Substitutions in a nanobody against a bacterial MoaD/ThiS family protein

The nanobody covered a patch of a bacterial MoaD/ThiS family protein made up of a helix, the loops on either side of it, a neighboring strand and a stretch nearer the N-terminus. This surface mixed exposed leucines and glycines with charged side chains. All structures and binding outcomes described here were computed, and none came from an experiment.

Target sequence: MPLLVKLSTTLRKQVPDYDPNAGLEVEFLPGESAEGLIHRLGLDPARIKIIMVNGRSAALEQGLKDGDRVGLFPPVGGG

Starting nanobody: QVQLVESGGGLVQAGGSLRLSCAASGYTDGLSMMGWFRQAPGKEREGVAAMLSGDDKPLYADSVKGRFTISRDKGKNTVYLQMDSLKPEDTATYYCAAEHGVTIGRNYIQWGQGTQVTVSS

Folding the sequences together gives this model.
Amino acid sequence: MPLLVKLSTTLRKQVPDYDPNAGLEVEFLPGESAEGLIHRLGLDPARIKIIMVNGRSAALEQGLKDGDRVGLFPPVGGG
Amino acid sequence: QVQLVESGGGLVQAGGSLRLSCAASGYTDGLSMMGWFRQAPGKEREGVAAMLSGDDKPLYADSVKGRFTISRDKGKNTVYLQMDSLKPEDTATYYCAAEHGVTIGRNYIQWGQGTQVTVSS
């Protein structure tokens, strides 16, 4: 099952073909953490303030599971 | 475009070993992942092992840890899957995959044509 990745407004600008209704379908890699996913997407973890996995706040080290829904949110301001 | 060429599949008895190879060519700059997936008849494709760009720690499915080893030949954009202690449950078509990051555009993942691995009891 692919992961479903949803990006907030400012992060969407880094993804040329992002569709906010569909999000990103990304192949699941067993054993991958949220940080690994962020790097694999070509995004910078330092620019991501909040990670949500299945509607719950998660750390960078959070292990992902097949079919997880992942939300990525940038800092509110400054930083 | 990335082109992927797989080899090394075959028929082997349970407990045996096989080594799969996948050579990437074409536009290999900016790859974020190379890895192996498999699909048995009537089942969904599942990830087996992967190497991420910039991280030397391989990822493995729990079902293959300790038996399979993914490795990479840095000079040739080639990844290998050493499969030891093979079980009938490992029977599947094995696909090489390569992925670019989403910031560089479309077609984030490319697939090889697949190689058959059959493990007899």
């Amino acid at each position: 099952m692919p992961l479903l990745v949803k990006l907030s407004t400012t992060l969407r600008k880094q993804v040329p073909d992002y569709d906010p209704n569909a999000g990103l379908e990304v192949e699941f890699l067993p054993g991958e953490s949220a940080e690994g996913l962020i790097h694999r997407l070509g995004l910078d973890p330092a620019r991501i303030k909040i990670i949500m996995v299945n509607g719950r706040s998660a750390a960078l080290e959070q292990g992902l599971k097949d079919g997880d829904r992942v939300g990525l949110f940038p800092p509110v301001g400054g930083g | 475009q990335v082109q992927l060429v797989e080899s090394g599949g075959g028929l082997v008895q349970a407990g045996g070993s096989l080594r799969l190879s996948c050579a990437a060519s074409g536009y290999t700059d900016g790859l974020s992942m190379m890895g192996w997936f498999r699909q048995a008849p009537g089942k969904e494709r599942e990830g087996v092992a992967a190497m991420l760009s910039g991280d030397d720690k391989p990822l493995y499915a729990d079902s293959v840890k300790g038996r399979f080893t993914i490795s990479r030949d840095k000079g040739k954009n080639t990844v290998y899957l050493q499969m030891d202690s093979l079980k009938p449950e490992d029977t599947a078509t094995y696909y090489c995959a390569a992925e670019h990051g989403v910031t560089i555009g479309r077609n984030y993942i490319q697939w090889g044509q697949g190689t058959q691995v059959t493990v007899s009891s």

Residues are numbered sequentially along each chain, not by an antibody scheme. At the start, the binder's Met33, Phe37, Ala50 and Leu59 gathered around target Leu29, while its Ser32 and Glu99 engaged target Arg40 on the helix. CDR3 reached across to target Gln14, Val15, Asp17 and Leu41. Each mutant was made from the working design, meaning the best one so far, and compared with it.

Mutant 1. Following G54Y in CDR2 and G101F in CDR3, predicted affinity increased. Binder Gly54 had made no steady contact, and Gly101 had only grazed the end of the target helix. Tyr54 now lay against target Glu35, Gly36 and His39, and Phe101 covered target Leu41 and Gly42. Glycines leave a surface open to flat rings, which may explain the gain, though neither substitution was tried alone. CDR3 also shifted, with Gly105 replacing Val102 as the backbone hydrogen-bond partner of target Leu41. Both substitutions were carried forward.

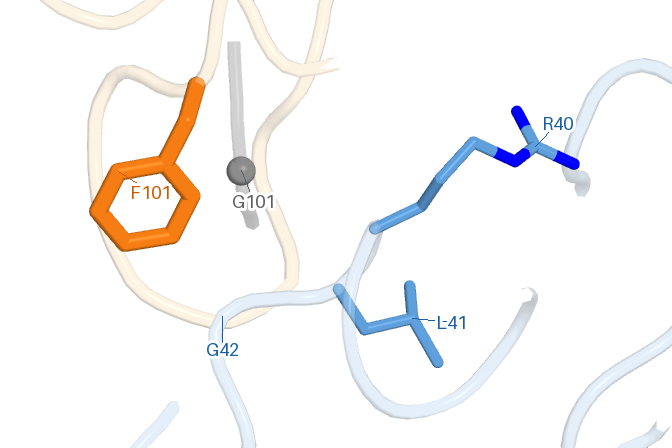
G101F beside target Arg40, Leu41 and Gly42, with the old side chain in gray, the new one in orange and target residues in blue. In every panel, a dashed line is a polar contact in that particular model; a bond that most other predictions lack is treated as absent in the text.

Mutant 2. Under L52F in CDR2, computed affinity went down sharply. Binder Leu52 had rested on Gly36 and Arg40 of the target helix, and with phenylalanine no reliable binding pose emerged. A rigid ring probably fitted this space poorly despite being nonpolar. Leu52 stayed.

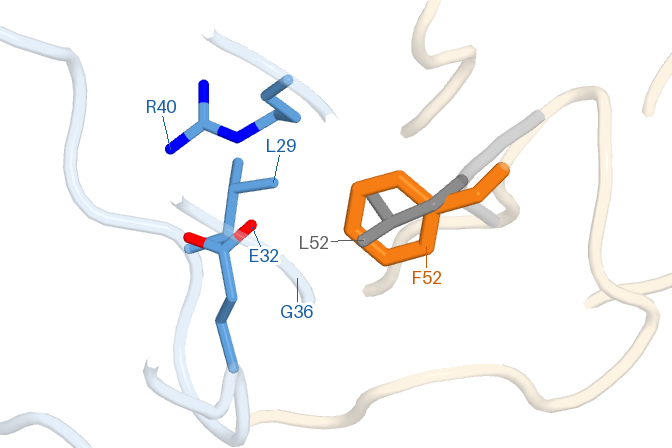
L52F laid onto the earlier design's pose, near target Leu29, Glu32, Gly36 and Arg40.

Mutant 3. Predicted binding after N107V in CDR3 was about the same. Binder Asn107 had hydrogen-bonded to the backbone of target Arg40, which valine's nonpolar side chain could only brush. Binder Trp111 gained contact with target Glu27, while binder Glu99 stopped packing against Arg40. The hydrogen bond seemed dispensable, but without a gain the substitution was not kept.

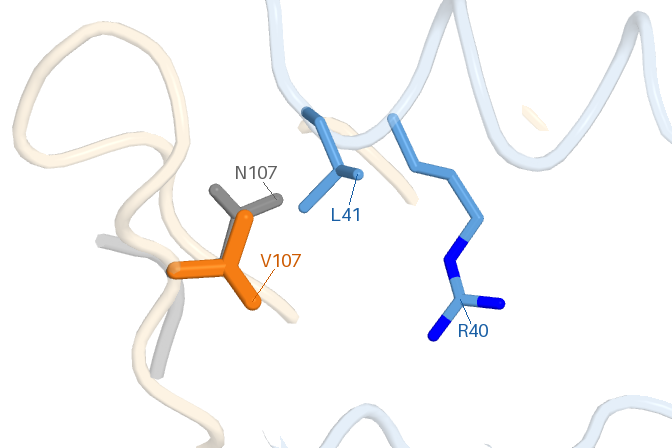
N107V near target Arg40 and Leu41.

Mutant 4. For M33I in CDR1 with L59I in CDR2, the expected binding was far weaker than the working design's. Both original residues had touched target Leu29, and Leu59 also met target Glu32. The mutant could not be docked with confidence. Isoleucine branches next to the backbone and may have spoiled the fit around Leu29, but either substitution could have been responsible. Both were dropped.

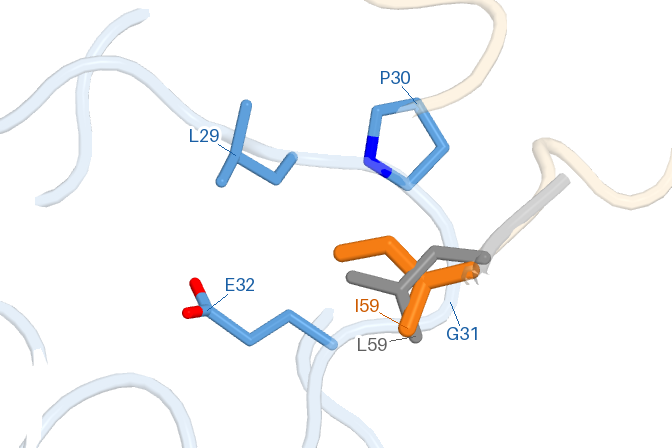
L59I beside target Leu29, Pro30, Gly31 and Glu32.

Mutant 5. With S32D in CDR1, predicted affinity decreased greatly. Binder Ser32 had sat against target Arg40, so an acid might have seemed a natural partner, yet the model found no dependable pose. The site may have needed a small, neutral side chain more than an opposite charge. Ser32 was retained.

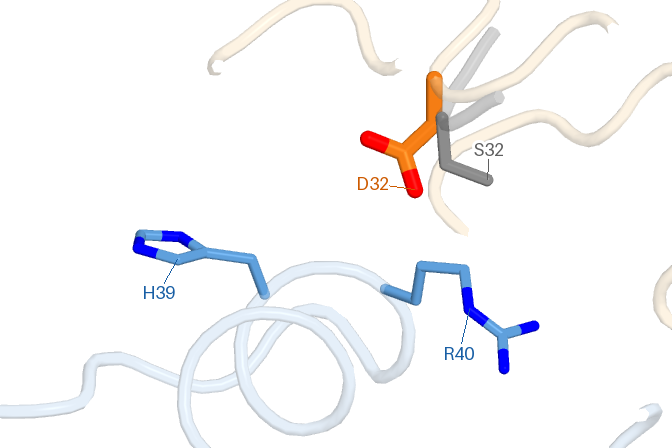
S32D near target His39 and Arg40.

Mutant 6. Under L59S in CDR2, modelled affinity went down. Binder Leu59 had lain against target Leu29 and Glu32, whereas serine hydrogen-bonded to the backbone of target Pro30 and touched Gly31. Binder Ala61 also lost its contact with Pro30. The new polar bond apparently did not repay the loss of nonpolar cover over Leu29, and the leucine stayed.

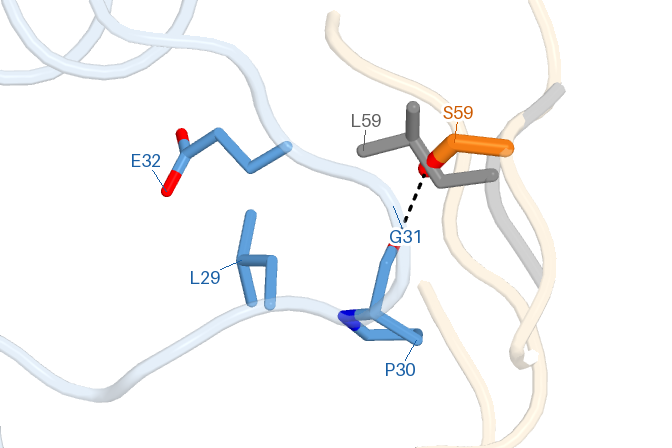
L59S along the target loop of Leu29, Pro30, Gly31 and Glu32.

Mutant 7. Binding after S32W in CDR1 was predicted to be much weaker. Replacing the binder serine next to target Arg40 with the largest side chain left the pose uncertain. Together with the aspartate result, this suggested little room at that spot. The working design was unchanged.

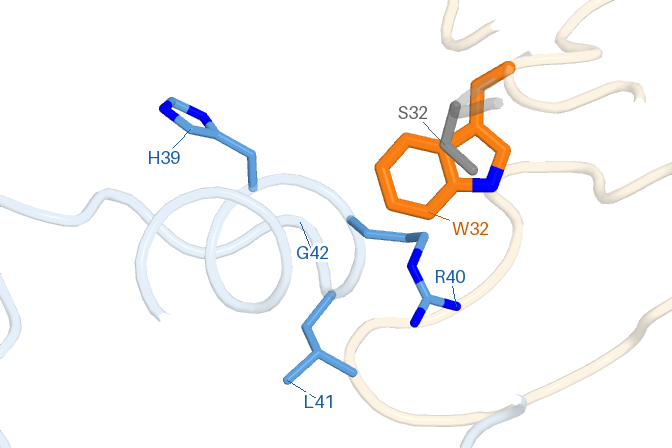
S32W near target His39, Arg40, Leu41 and Gly42.

Mutant 8. For I104T with R106D, both in CDR3, computed binding fell far below the working design's. Binder Ile104 had contacted target Gln14 and Leu43, and binder Arg106 had hydrogen-bonded to the backbone of target Pro16. No convincing complex formed. Threonine offered less nonpolar surface, and aspartate may have been repelled by target Asp17, but these effects could not be separated. Neither substitution was kept.

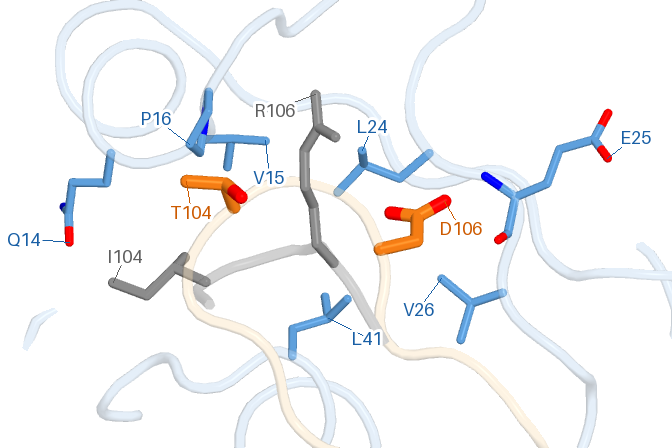
I104T and R106D laid onto the earlier design's pose, with target residues including Gln14, Val15, Pro16 and Leu41.

Mutant 9. Following R106G in CDR3, predicted affinity increased. Glycine gave up the arginine's hydrogen bond to target Pro16 and made no steady contact itself, but the loop rearranged. Binder Val102 regained its packing on target Val15 and its backbone bond to Leu41, and binder Phe101 reached target Arg40. In exchange, binder Thr103, Ile104 and Gly105 let go of target Pro16, Leu43 and Leu41, respectively. Glycine's flexibility may have let the loop settle more comfortably. R106G joined the working design.

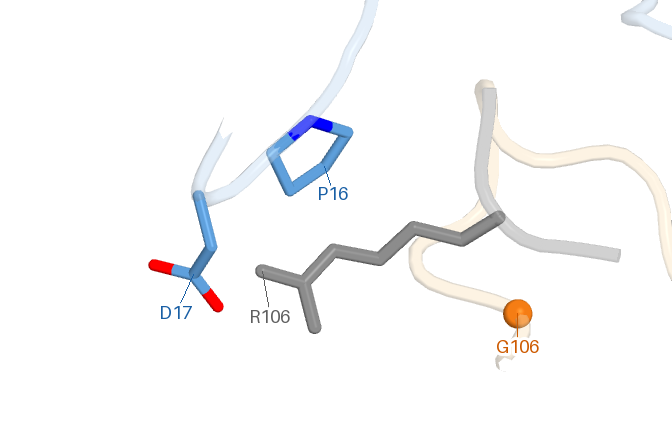
R106G near target Pro16 and Asp17.

Mutant 10. Under L52H with L59K, both in CDR2, expected affinity went down steeply. Binder Leu52 had covered target Gly36 and Arg40, and Leu59 had covered target Leu29 and Glu32. With polar side chains at both positions, no trustworthy pose remained. Lost nonpolar packing was a plausible cause, although the share of each substitution was unknown. Both leucines stayed.

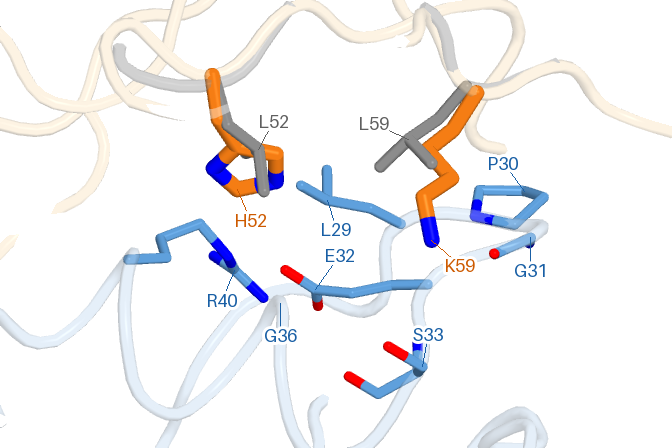
L52H and L59K laid onto the earlier design's pose, with target residues including Leu29, Glu32, Gly36 and Arg40.

Mutant 11. Modelled binding after L59R in CDR2 was weaker. Arginine might have paired with target Glu32, but it lost the leucine's contacts with that residue and Leu29 and merely skimmed Pro30 and Gly31. Binder Met33 also came away from target Arg40. As with serine, uncovering Leu29 seemed costly, and the substitution was set aside.

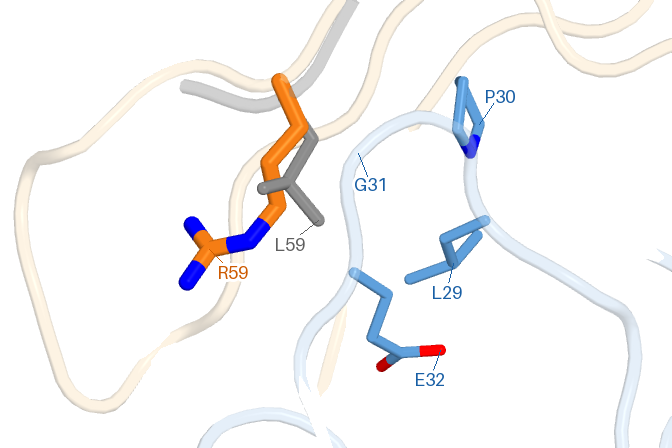
L59R beside target Leu29, Pro30, Gly31 and Glu32.

Mutant 12. For the T103Y mutant in CDR3, predicted binding was far weaker than the working design's. Binder Thr103 had nestled against target Gln14 and Gly42, while tyrosine found no lasting contact. Neighboring Val102 lost its backbone bond to target Leu41, suggesting that the bulky ring had displaced the loop. Thr103 was retained.

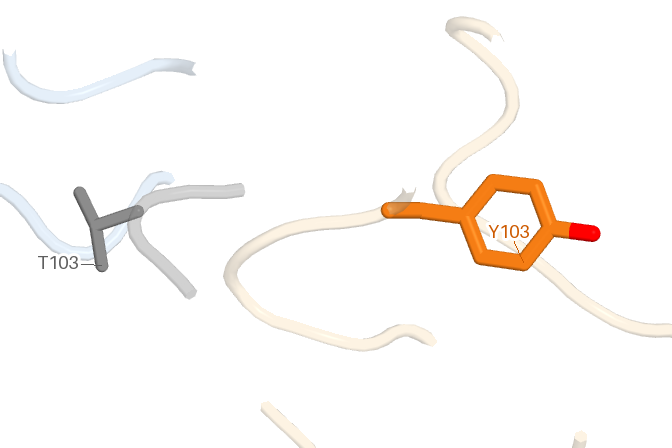
T103Y with the old binder laid onto the new pose, where no target residue is close enough to be drawn.

Mutant 13. With L52W in CDR2, computed affinity decreased greatly. The binder leucine's packing on target Gly36 and Arg40 gave way to an unresolved pose. Like phenylalanine, tryptophan was probably the wrong shape for this space against the helix, and it was not adopted.

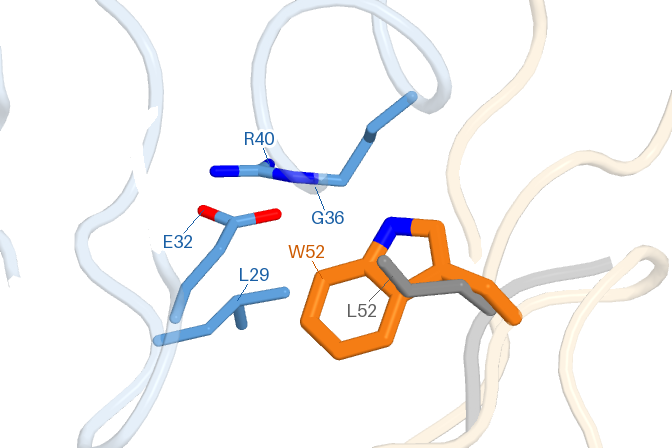
L52W laid onto the earlier design's pose, near target Leu29, Glu32, Gly36 and Arg40.

Mutant 14. Under F101P in CDR3, predicted affinity held about steady. Binder Phe101 had spanned target Arg40, Leu41 and Gly42, whereas proline touched only Gly42. Binder Thr103, however, gained a backbone hydrogen bond to Leu41. A stiffer loop may have made up for the lost packing, so an aromatic ring did not appear essential here. The working design kept Phe101.

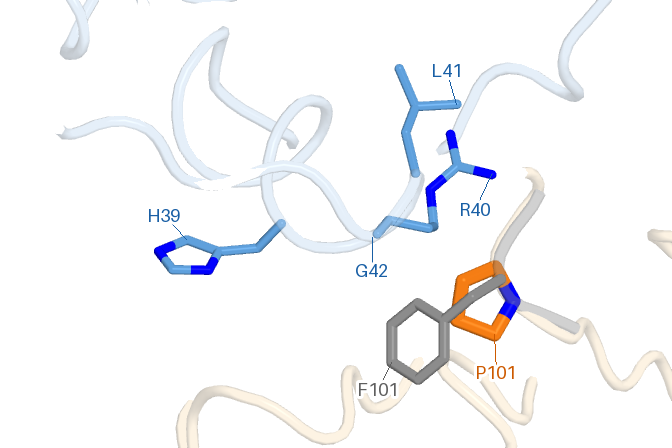
F101P beside target His39, Arg40, Leu41 and Gly42.

Mutant 15. Expected binding after I109A in CDR3 was essentially the same. Alanine lost the isoleucine's contact with target Glu27. Elsewhere, binder Val102 reached target Leu24, and the backbone of binder Gly106 hydrogen-bonded to target Asp17. Either these additions compensated, or nonpolar packing against the glutamate had been worth little. Ile109 stayed.

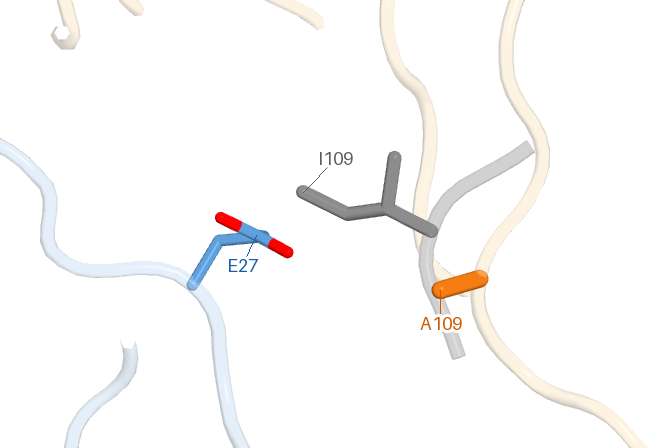
I109A near target Glu27.

Mutant 16. For Y54L in CDR2, modelled binding was far weaker than the working design's. Binder Tyr54 had lain across target Gly36 and His39, but leucine reached only His39. A broad, flat ring probably covered the helix at its glycine in a way that a branched side chain could not. Tyr54 was retained.

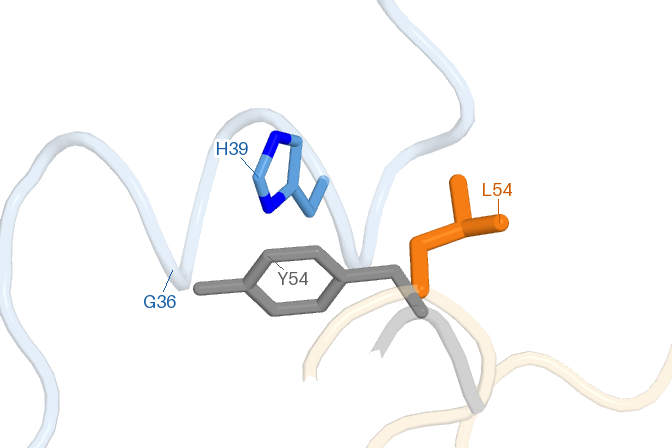
Y54L beside target Gly36 and His39.

Mutant 17. Following Y108N in CDR3, predicted affinity decreased. Neither side chain made steady contact with the target, although binder Leu52 lost its packing on target Arg40. The contacts did not readily explain the result, and the tyrosine may have supported the binder's own structure. It remained in place.

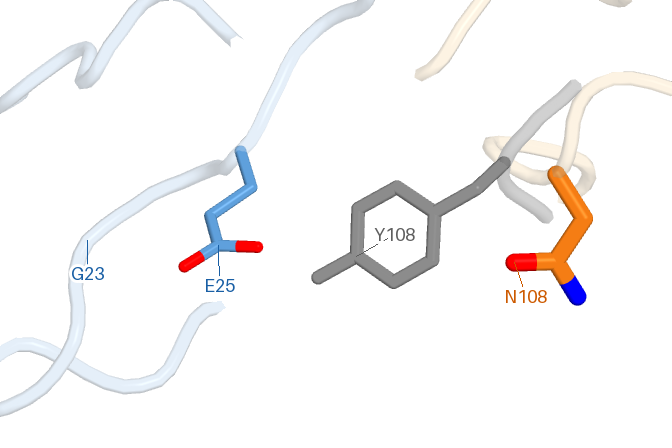
Y108N with target Gly23 and Glu25.

Mutant 18. Under E99R in CDR3, computed affinity went up substantially. Binder Glu99 had formed a salt bridge with target Arg40. Arginine formed one with target Glu27 instead and packed against both residues, despite lying close to the like charge of Arg40. Binder Met33 also reached Glu27 as Trp111 left it, and binder Asn107 met target Leu24 and hydrogen-bonded to the backbone of Glu25. Closer engagement of this acidic strand appeared to outweigh any repulsion. E99R was carried forward.

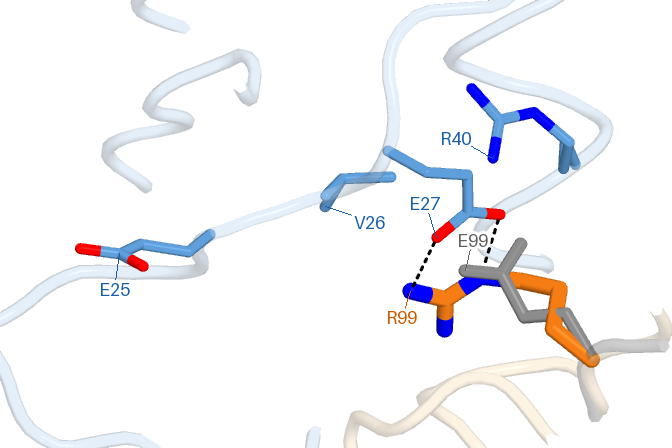
E99R among target Glu25, Val26, Glu27 and Arg40.

Mutant 19. Binding after L52Q in CDR2 was predicted to be much weaker. Glutamine is close to leucine in size but polar, and with it no credible pose replaced the packing on target Gly36 and Arg40. Taken with the aromatic mutants, this implied that both leucine's shape and its nonpolar character mattered. The substitution was discarded.

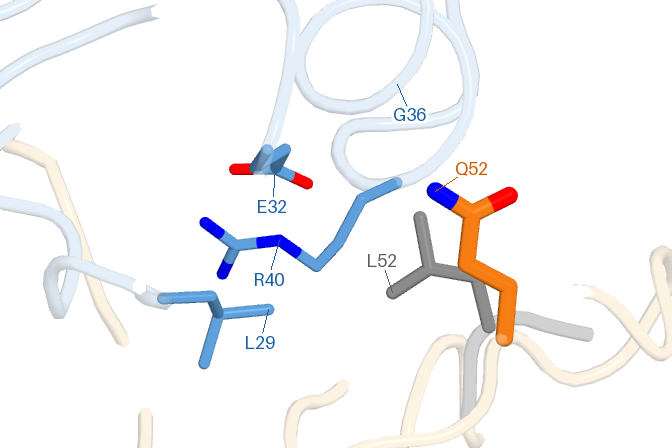
L52Q laid onto the earlier design's pose, near target Leu29, Glu32, Gly36 and Arg40.

The best design overall was mutant 18, carrying G54Y, E99R, G101F and R106G. It had a confidently modelled interface and was predicted to bind far more strongly than the starting nanobody.

Final nanobody: QVQLVESGGGLVQAGGSLRLSCAASGYTDGLSMMGWFRQAPGKEREGVAAMLSYDDKPLYADSVKGRFTISRDKGKNTVYLQMDSLKPEDTATYYCAARHFVTIGGNYIQWGQGTQVTVSS

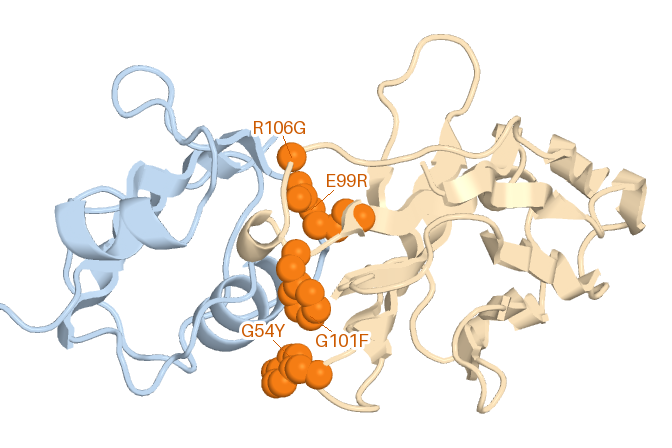
The whole final complex, with the target in pale blue, the binder in pale orange and the side chains that differ from the start as orange spheres.

Against this target, the predictions favored nonpolar cover for Leu29, supplied by binder Met33, Phe37, Ala50 and Leu59. Along the target helix, they favored a leucine at binder position 52 against Gly36 and Arg40, a flat aromatic ring at 54 over Gly36 and His39, and a small, neutral residue at 32 beside Arg40. At binder position 99, an arginine paired with target Glu27 was preferred to a glutamate paired with Arg40.

The rest of CDR3 did best with glycine at 106, a compact threonine at 103 and the Val102 backbone bonded to target Leu41. Binder positions 101 and 109 tolerated the smaller residues tried, as did 107 before Arg99 was introduced, while Tyr108 was worth keeping despite making no steady contact. The predictions argued against bulky rings at binder positions 32, 52 and 103, polar replacements for Leu52 or Leu59, and charges chosen only because an opposite charge lay nearby, as with aspartate at 32 or arginine at 59.